# Tuning a minibinder against a bacterial NYN domain protein

The target was a bacterial NYN domain-containing protein, or possibly one domain of it. Its site was a helical surface where hydrophobic side chains lay among charged ones.

Target sequence: MRILVDGYNIIRRIPELSVLDRSDMENGREYLIEELSGYRSGKGHAIAVVFDGAGSCHLDNRSCRVKGVTVIYSRQGRSADDVIAALCSEGKADLLITADRELCRRAENAGVPAAAPELFWRKIEEEKFRRMKGLEPEDEDFPSRGYGQKLKRKARKVKNLLSRL

Starting minibinder, 89 residues: SEIERLIEEIKRGWEEAKRSEEAAYEFLREQMRVLEEMIERSEDEQKKEDYRVMLRLLDRAEKSEPNIRYELKHVLRLIIMILKAMLAQ

Backbone model:
Amino acid sequence: MRILVDGYNIIRRIPELSVLDRSDMENGREYLIEELSGYRSGKGHAIAVVFDGAGSCHLDNRSCRVKGVTVIYSRQGRSADDVIAALCSEGKADLLITADRELCRRAENAGVPAAAPELFWRKIEEEKFRRMKGLEPEDEDFPSRGYGQKLKRKARKVKNLLSRL
Amino acid sequence: SEIERLIEEIKRGWEEAKRSEEAAYEFLREQMRVLEEMIERSEDEQKKEDYRVMLRLLDRAEKSEPNIRYELKHVLRLIIMILKAMLAQ
Repeated sequence: MRILVDGYNIIRRIPELSVLDRSDMENGREYLIEELSGYRSGKGHAIAVVFDGAGSCHLDNRSCRVKGVTVIYSRQGRSADDVIAALCSEGKADLLITADRELCRRAENAGVPAAAPELFWRKIEEEKFRRMKGLEPEDEDFPSRGYGQKLKRKARKVKNLLSRL
Repeated sequence: SEIERLIEEIKRGWEEAKRSEEAAYEFLREQMRVLEEMIERSEDEQKKEDYRVMLRLLDRAEKSEPNIRYELKHVLRLIIMILKAMLAQ
């Protein structure tokens, strides 16, 4: 699954990341990337995280791979939100992680469901715990989960994607 | 400083705490009590909030296990990172 993460949004929403980020912006980003790296390798996801390149003179977005995570910094004159929305419109993401309601709406209009950073962070922590204990990851995707449910189609799609995290 | 002493206490105490589930639970609860006292003594609202983040991490470790020693190690490492970040301010 291709997961797109709103980098500053998740850092601001997760208290332990926010504390690290407050003392030095690199601390929050580095810890986030390390946790994403461990999560993606255990689950086989493709993860990209987008940050603002505020104050950047670069003409293009910057993209690099750090420990298997794609890290994108927006170019001069372009916000992280605009980069994220463009990636969603281009069909390059299956799930967006952000609490920004306007960005969620933009992604959903492009066919990309969104999930809250707090829920995603909990999944990352749960997966780390399972892997480090030597237990096999449990299958969280039940084939019959969609039958008979009264959830809205959109809510059901998000729930199914979250179960595969 | 008080924070530096807490960092050293965590490092030293973990060596005994990792020996059993019972020792880990006792050490976890001891650290929660220490943080609660630090919150009560602090007049710095930002430090209080940072200590509360650490309390929440310990509380989640206590409740999320089948193996608390492993979860506690991860949480203590993160708590030390946060304490060092607070010192750098």

From binder helix 3, Gln46, Asp50, Val53 and Leu57 covered target Pro15, Glu16, Val19 and Arg22. Salt bridges joined binder Asp50 to target Arg22, and binder Arg60 to target Glu16 and Glu125. From helix 4, Leu78, Met81 and Ile82 covered target Glu16, Val19, Leu20 and Tyr31, while Tyr70 and Glu71 met target Met132 and Phe129, respectively.

All structures and binding effects were computed, and none was tested by experiment. Each candidate was made from, and compared with, the best design so far, called the incumbent.

1. The Glu65→Trp, Leu78→Lys and Gln89→Met variant was predicted to underperform the incumbent by a wide margin. No reliable bound structure emerged. Binder Leu78 had rested against target Glu16 and Tyr31; in the binder's loops, Gln89 had met target Ser23 and Glu65 had lacked a steady partner. Burying a charge at position 78 was a plausible cost, though the three mutations could not be separated.

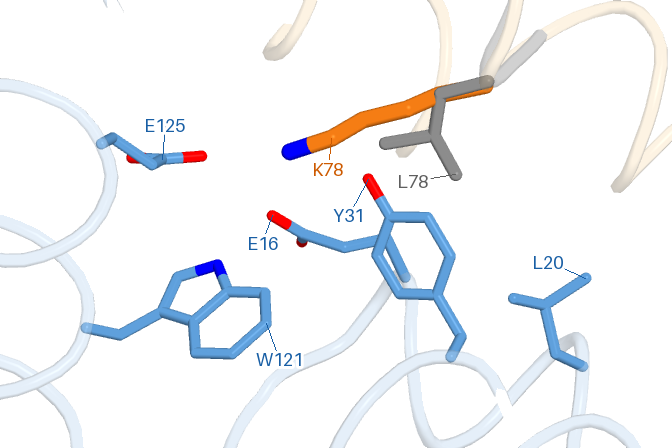
Leu78→Lys laid onto the incumbent's pose, with the old side chain gray, the new one orange, and target Glu16, Leu20, Tyr31, Trp121 and Glu125 blue. Each close-up shows one of several predicted models, with close polar atoms joined by dashes; some don't hold up in repeat predictions, and the text doesn't count them.

2. Following Gln46→Glu, Arg77→Lys and Leu78→Val, predicted affinity decreased sharply, and the binder could not be placed with confidence. Binder Gln46 had lain against target Arg22, whereas Arg77 had made no lasting contact. Valine is hydrophobic but shorter than leucine and less suited to helices, so it may have left target Tyr31 poorly covered.

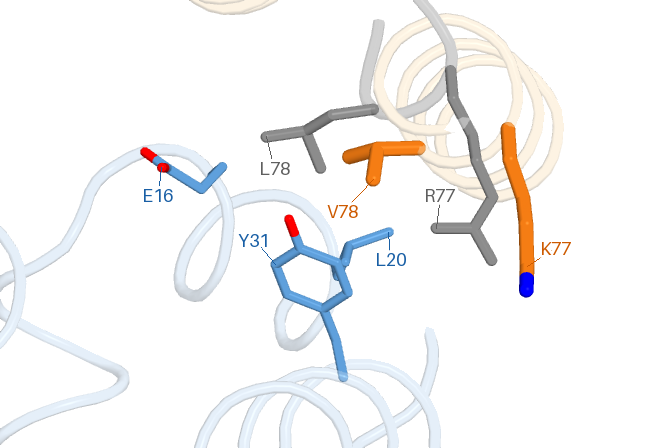
Leu78→Val and Arg77→Lys, with target Glu16, Leu20 and Tyr31.

3. Swapping in Arg29→Asn left a weaker predicted binder. Neither side chain at this helix 2 position steadily touched the target, so contacts did not explain the loss. Asparagine's low helix propensity might have unsettled the binder's own fold.

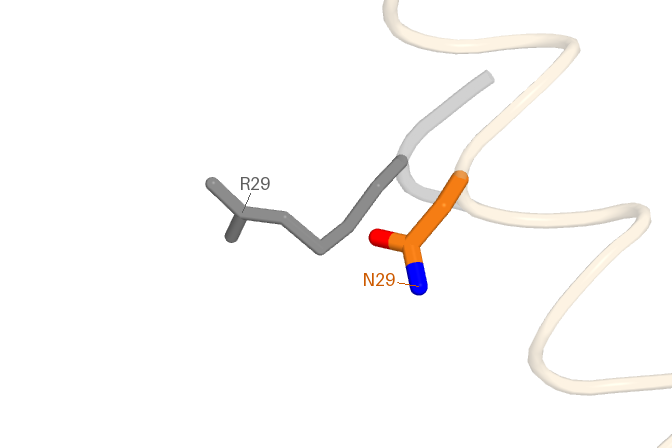
Arg29→Asn, with no target residue near enough to draw.

4. The Ser64→Gln mutant looked about even with the incumbent in predicted binding. Serine, on helix 3, had no steady partner, but the longer glutamine reached target Phe129, and binder Asn67 gained a hydrogen bond to the backbone of target Met132. The added contacts brought no clear advantage, and the mutation was not kept.

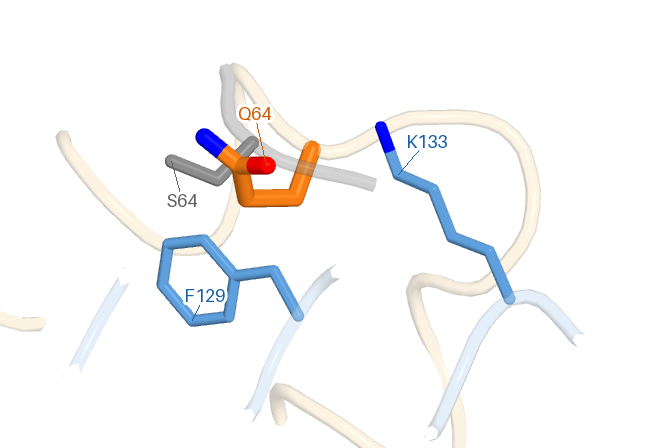
Ser64→Gln near target Phe129 and Lys133, with the old binder laid onto the new pose.

5. Once Gln31→Ile was made, the binder was expected to grip the target about as tightly as before. This helix 2 position made no stable target contact whether polar or hydrophobic, and the incumbent stayed.

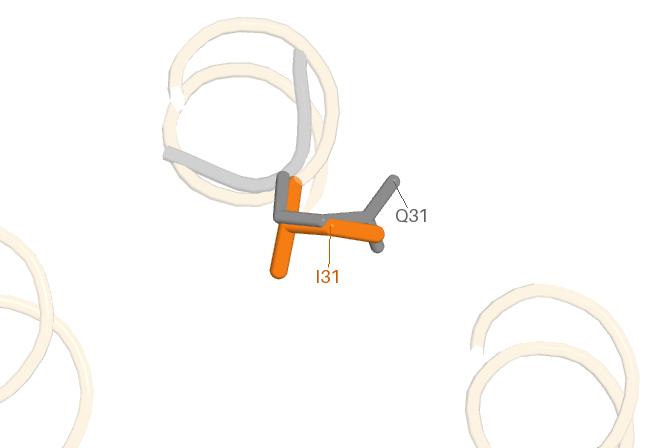
Gln31→Ile, with the old binder laid onto the new pose and no target residue within drawing range.

6. Together, Ser64→Lys, Tyr70→Asn and Gln89→Val left computed affinity essentially unchanged. Binder Lys64 reached target Phe129, while Asn70 and Val89 preserved the contacts with target Met132 and Ser23. An aromatic ring at position 70 therefore seemed dispensable, although gains and losses could have cancelled. None was retained.

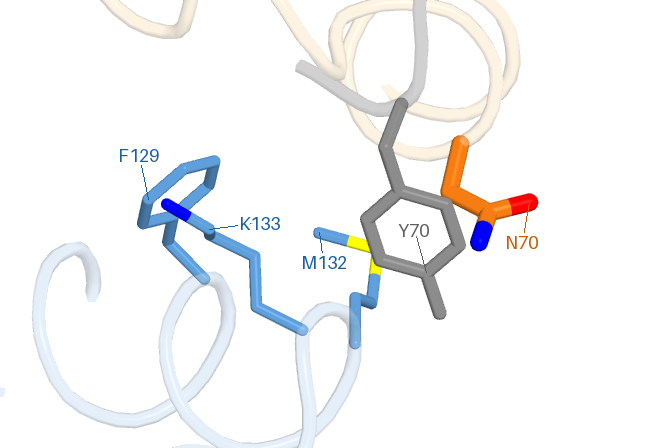
Tyr70→Asn, with target Phe129, Met132 and Lys133.

7. The Glu71→Asp and Ile82→Thr variant fell far short of the incumbent in predicted binding, and yielded no trustworthy complex. Binder Glu71 had leaned on target Phe129, and Ile82 on target Glu16, Val19 and Leu20. Threonine would bring a hydroxyl to a largely hydrophobic patch, and aspartate would offer the aromatic ring less aliphatic chain. Either could have contributed.

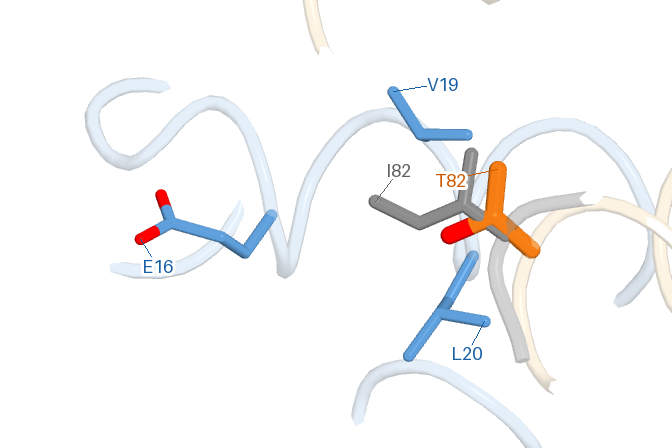
Ile82→Thr, with target Glu16, Val19 and Leu20.

8. After Glu71→Ser, Ala85→His and Gln89→Leu, modelled affinity decreased. Binder Ser71 and Leu89 still met target Phe129 and Ser23. On helix 4, Ala85 had only grazed target Leu20 and Ser23, whereas histidine pressed against Leu20 and Asn27 and hydrogen-bonded to the latter. These fuller contacts did not account for the decline, and the starting design remained the incumbent.

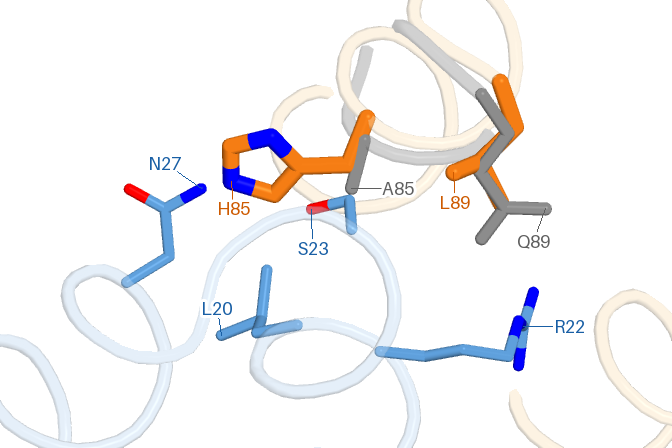
Ala85→His and Gln89→Leu, with target Leu20, Arg22, Ser23 and Asn27.

9. Introducing Ser64→Gln, Asn67→Val and Ile82→Met gave a stronger predicted binder. Binder Gln64 again reached target Phe129, and loop residue Val67 settled against target Lys133, which asparagine had only brushed. Binder Met82 kept isoleucine's partners, target Glu16, Val19 and Leu20, perhaps fitting them better through its flexibility. Since Ser64→Gln alone had been neutral, the gain probably needed at least one of its companions. All three were carried forward.

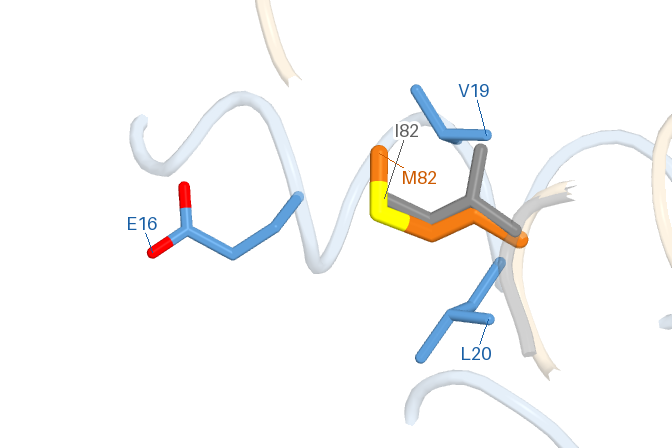
Ile82→Met, with target Glu16, Val19 and Leu20.

10. The Tyr70→Pro and Met81→Leu mutant looked like an improvement in computed binding. Binder Pro70 remained against target Met132, and Leu81 kept target Tyr31 while giving up Leu20. Elsewhere, binder Gln64 gained a hydrogen bond to target Lys133, and binder His74 gained both packing and a hydrogen bond with target Lys128. Proline is often accommodated near the start of a helix and may have adjusted how helix 4 sat, but neither mutation was tested alone. Both entered the incumbent.

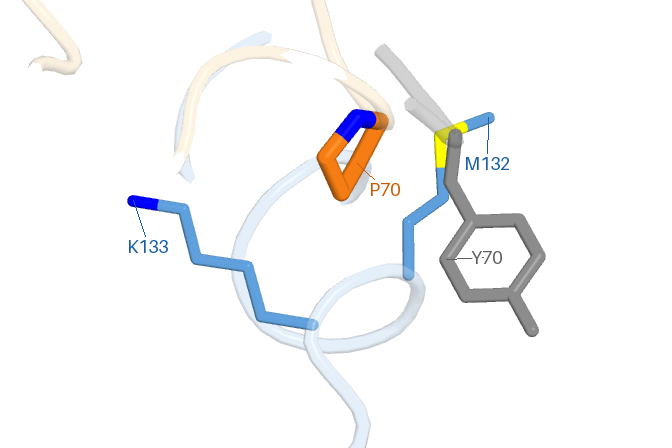
Tyr70→Pro, with target Met132 and Lys133.

11. With Val67→Ile, His74→Lys and Ala85→Met in place, the binder was expected to grip far more loosely, and its bound position was uncertain. In the incumbent, Val67 had lightly touched target Lys133, Ala85 had met target Leu20, and His74 had engaged target Lys128 and Phe129. Lysine at position 74 may have replaced the hydrogen bond to Lys128 with charge repulsion, while methionine may have crowded Leu20.

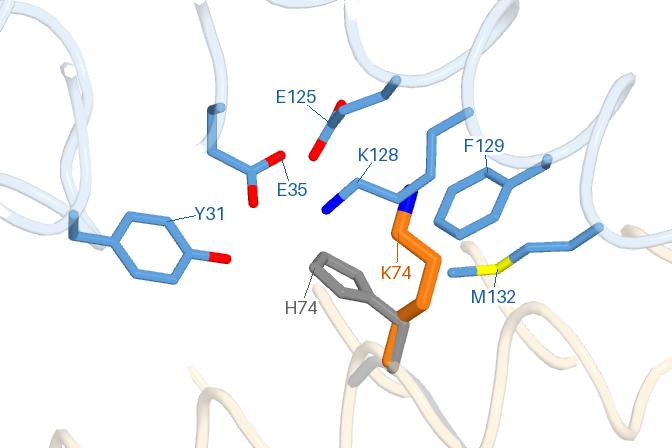
His74→Lys laid onto the incumbent's pose, with target Tyr31, Glu35, Glu125, Lys128, Phe129 and Met132.

12. The combined effect of Met54→Leu, Pro70→Gln and Leu81→Lys was to lower predicted affinity greatly. Binder position 54, on helix 3, had no steady target contact before or after, and Gln70 only skimmed target Met132. Binder Lys81 lost target Tyr31 and scarcely reached Leu20. Although binder Gln64 picked up target Phe129, Asp50 parted from target Val19 and His74 from target Lys128. A charge facing the hydrophobic patch was a likely, though unisolated, cause.

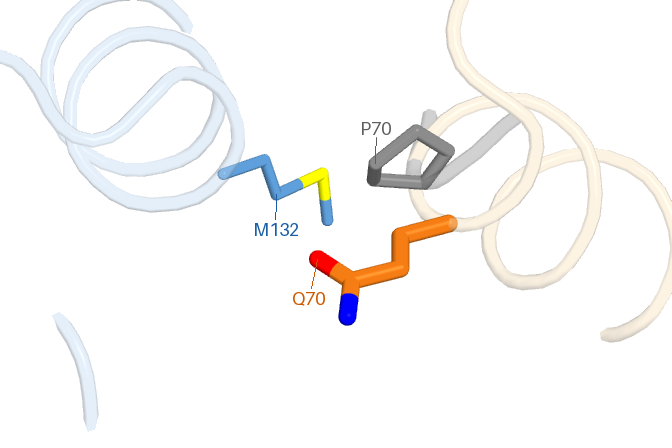
Pro70→Gln beside target Met132, with the old binder laid onto the new pose.

13. The Glu71→Ala variant outperformed the incumbent in predicted binding. Alanine still contacted target Phe129, binder Gln64 gained packing on that same residue, and binder Arg60 on target Glu125. Binder His74, however, lost its hydrogen bond to target Lys128. A small, nonpolar, helix-favoring residue plausibly suited the aromatic ring better than a carboxylate did. That reading also fitted the poorer candidates carrying aspartate or serine here, although both had other mutations. Ala71 was carried forward.

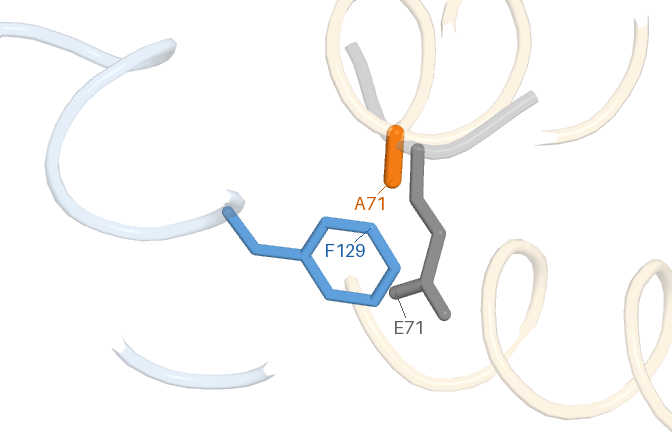
Glu71→Ala, with target Phe129.

14. Following Val67→Ala, Leu78→Phe and Ala88→Ile, computed affinity dropped steeply. Binder position 67 still only grazed target Lys133, while Ile88, on helix 4, made fuller contact with target Ser23. Binder Phe78 kept target Glu16 and Tyr31 and added Leu20, but binder Met82 lost its own contact with Leu20. The larger ring may have displaced its neighbor in an already well-filled space.

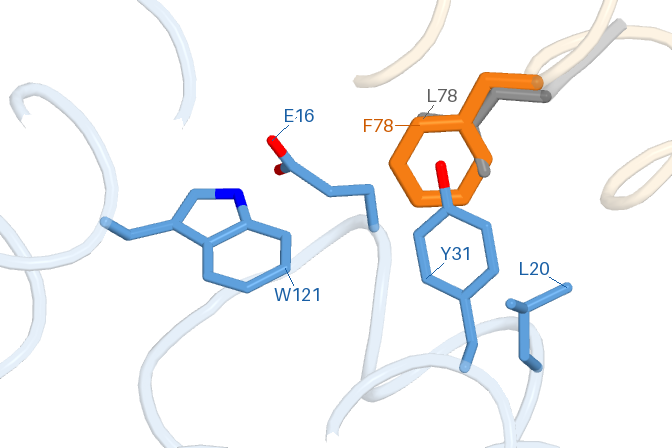
Leu78→Phe, with target Glu16, Leu20, Tyr31 and Trp121.

15. Swapping in Glu43→Lys, Arg60→Lys and Pro70→Gln left predicted binding about equal, and the incumbent stood. Binder loop position 43 stayed clear of the interface. Binder Lys60 kept the salt bridge to target Glu125 and lost that to Glu16, but also escaped the like charge of target Arg122, perhaps an even trade. Binder Gln70 held target Met132, and Val67 gained target Met132 and Lys133. Meanwhile, binder Gln64 lost a backbone hydrogen bond with target Lys133, and His74 lost target Phe129.

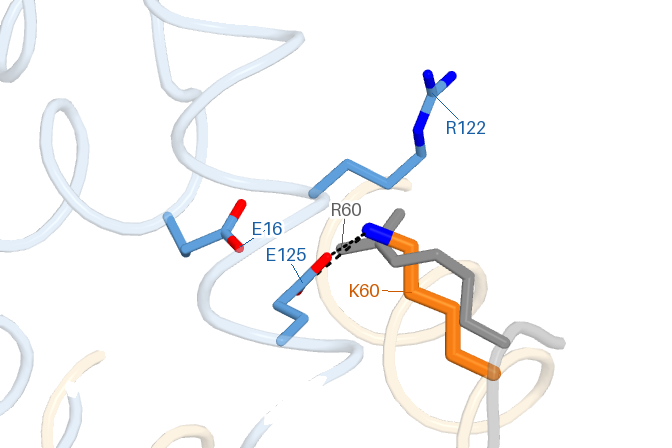
Arg60→Lys, with target Glu16, Arg122 and Glu125.

The best design was candidate 13, carrying Ser64→Gln, Asn67→Val, Tyr70→Pro, Glu71→Ala, Met81→Leu and Ile82→Met. It was predicted to bind far better than the starting design, with a confidently modelled interface.

Final sequence: SEIERLIEEIKRGWEEAKRSEEAAYEFLREQMRVLEEMIERSEDEQKKEDYRVMLRLLDRAEKQEPVIRPALKHVLRLIILMLKAMLAQ

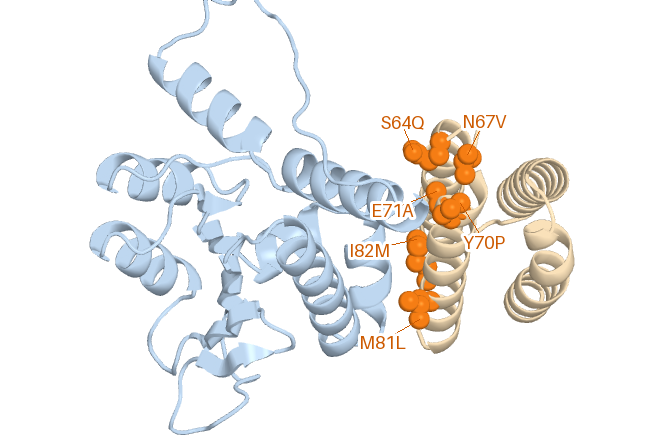
The final complex, with the target pale blue, the binder pale orange and the mutated side chains as orange spheres.

The predictions favored a binder whose helix 4 laid medium-sized hydrophobic side chains, Leu78, Leu81 and Met82, across target Glu16, Val19, Leu20 and Tyr31, with a small Ala85 alongside. Against target Lys128, Phe129, Met132 and Lys133, they favored compact Pro70 and Ala71, flanked by His74 and a hydrogen-bonding Gln64, with Val67 nearby. Only Ala71 was shown to help as a single mutation. On helix 3, Val53 and Leu57 supplied packing, while acidic Asp50 and a basic residue at position 60 complemented the target's charges.

The predictions disfavored candidates with a charged, smaller or aromatic residue at binder position 78, lysine at 74 or 81, threonine at 82, or bulk at 85, though each of these came with other mutations. Asparagine at 29 was unfavorable on its own, despite lying outside the interface. Overall, side chains of fitting size and polarity appeared to matter more than added contacts.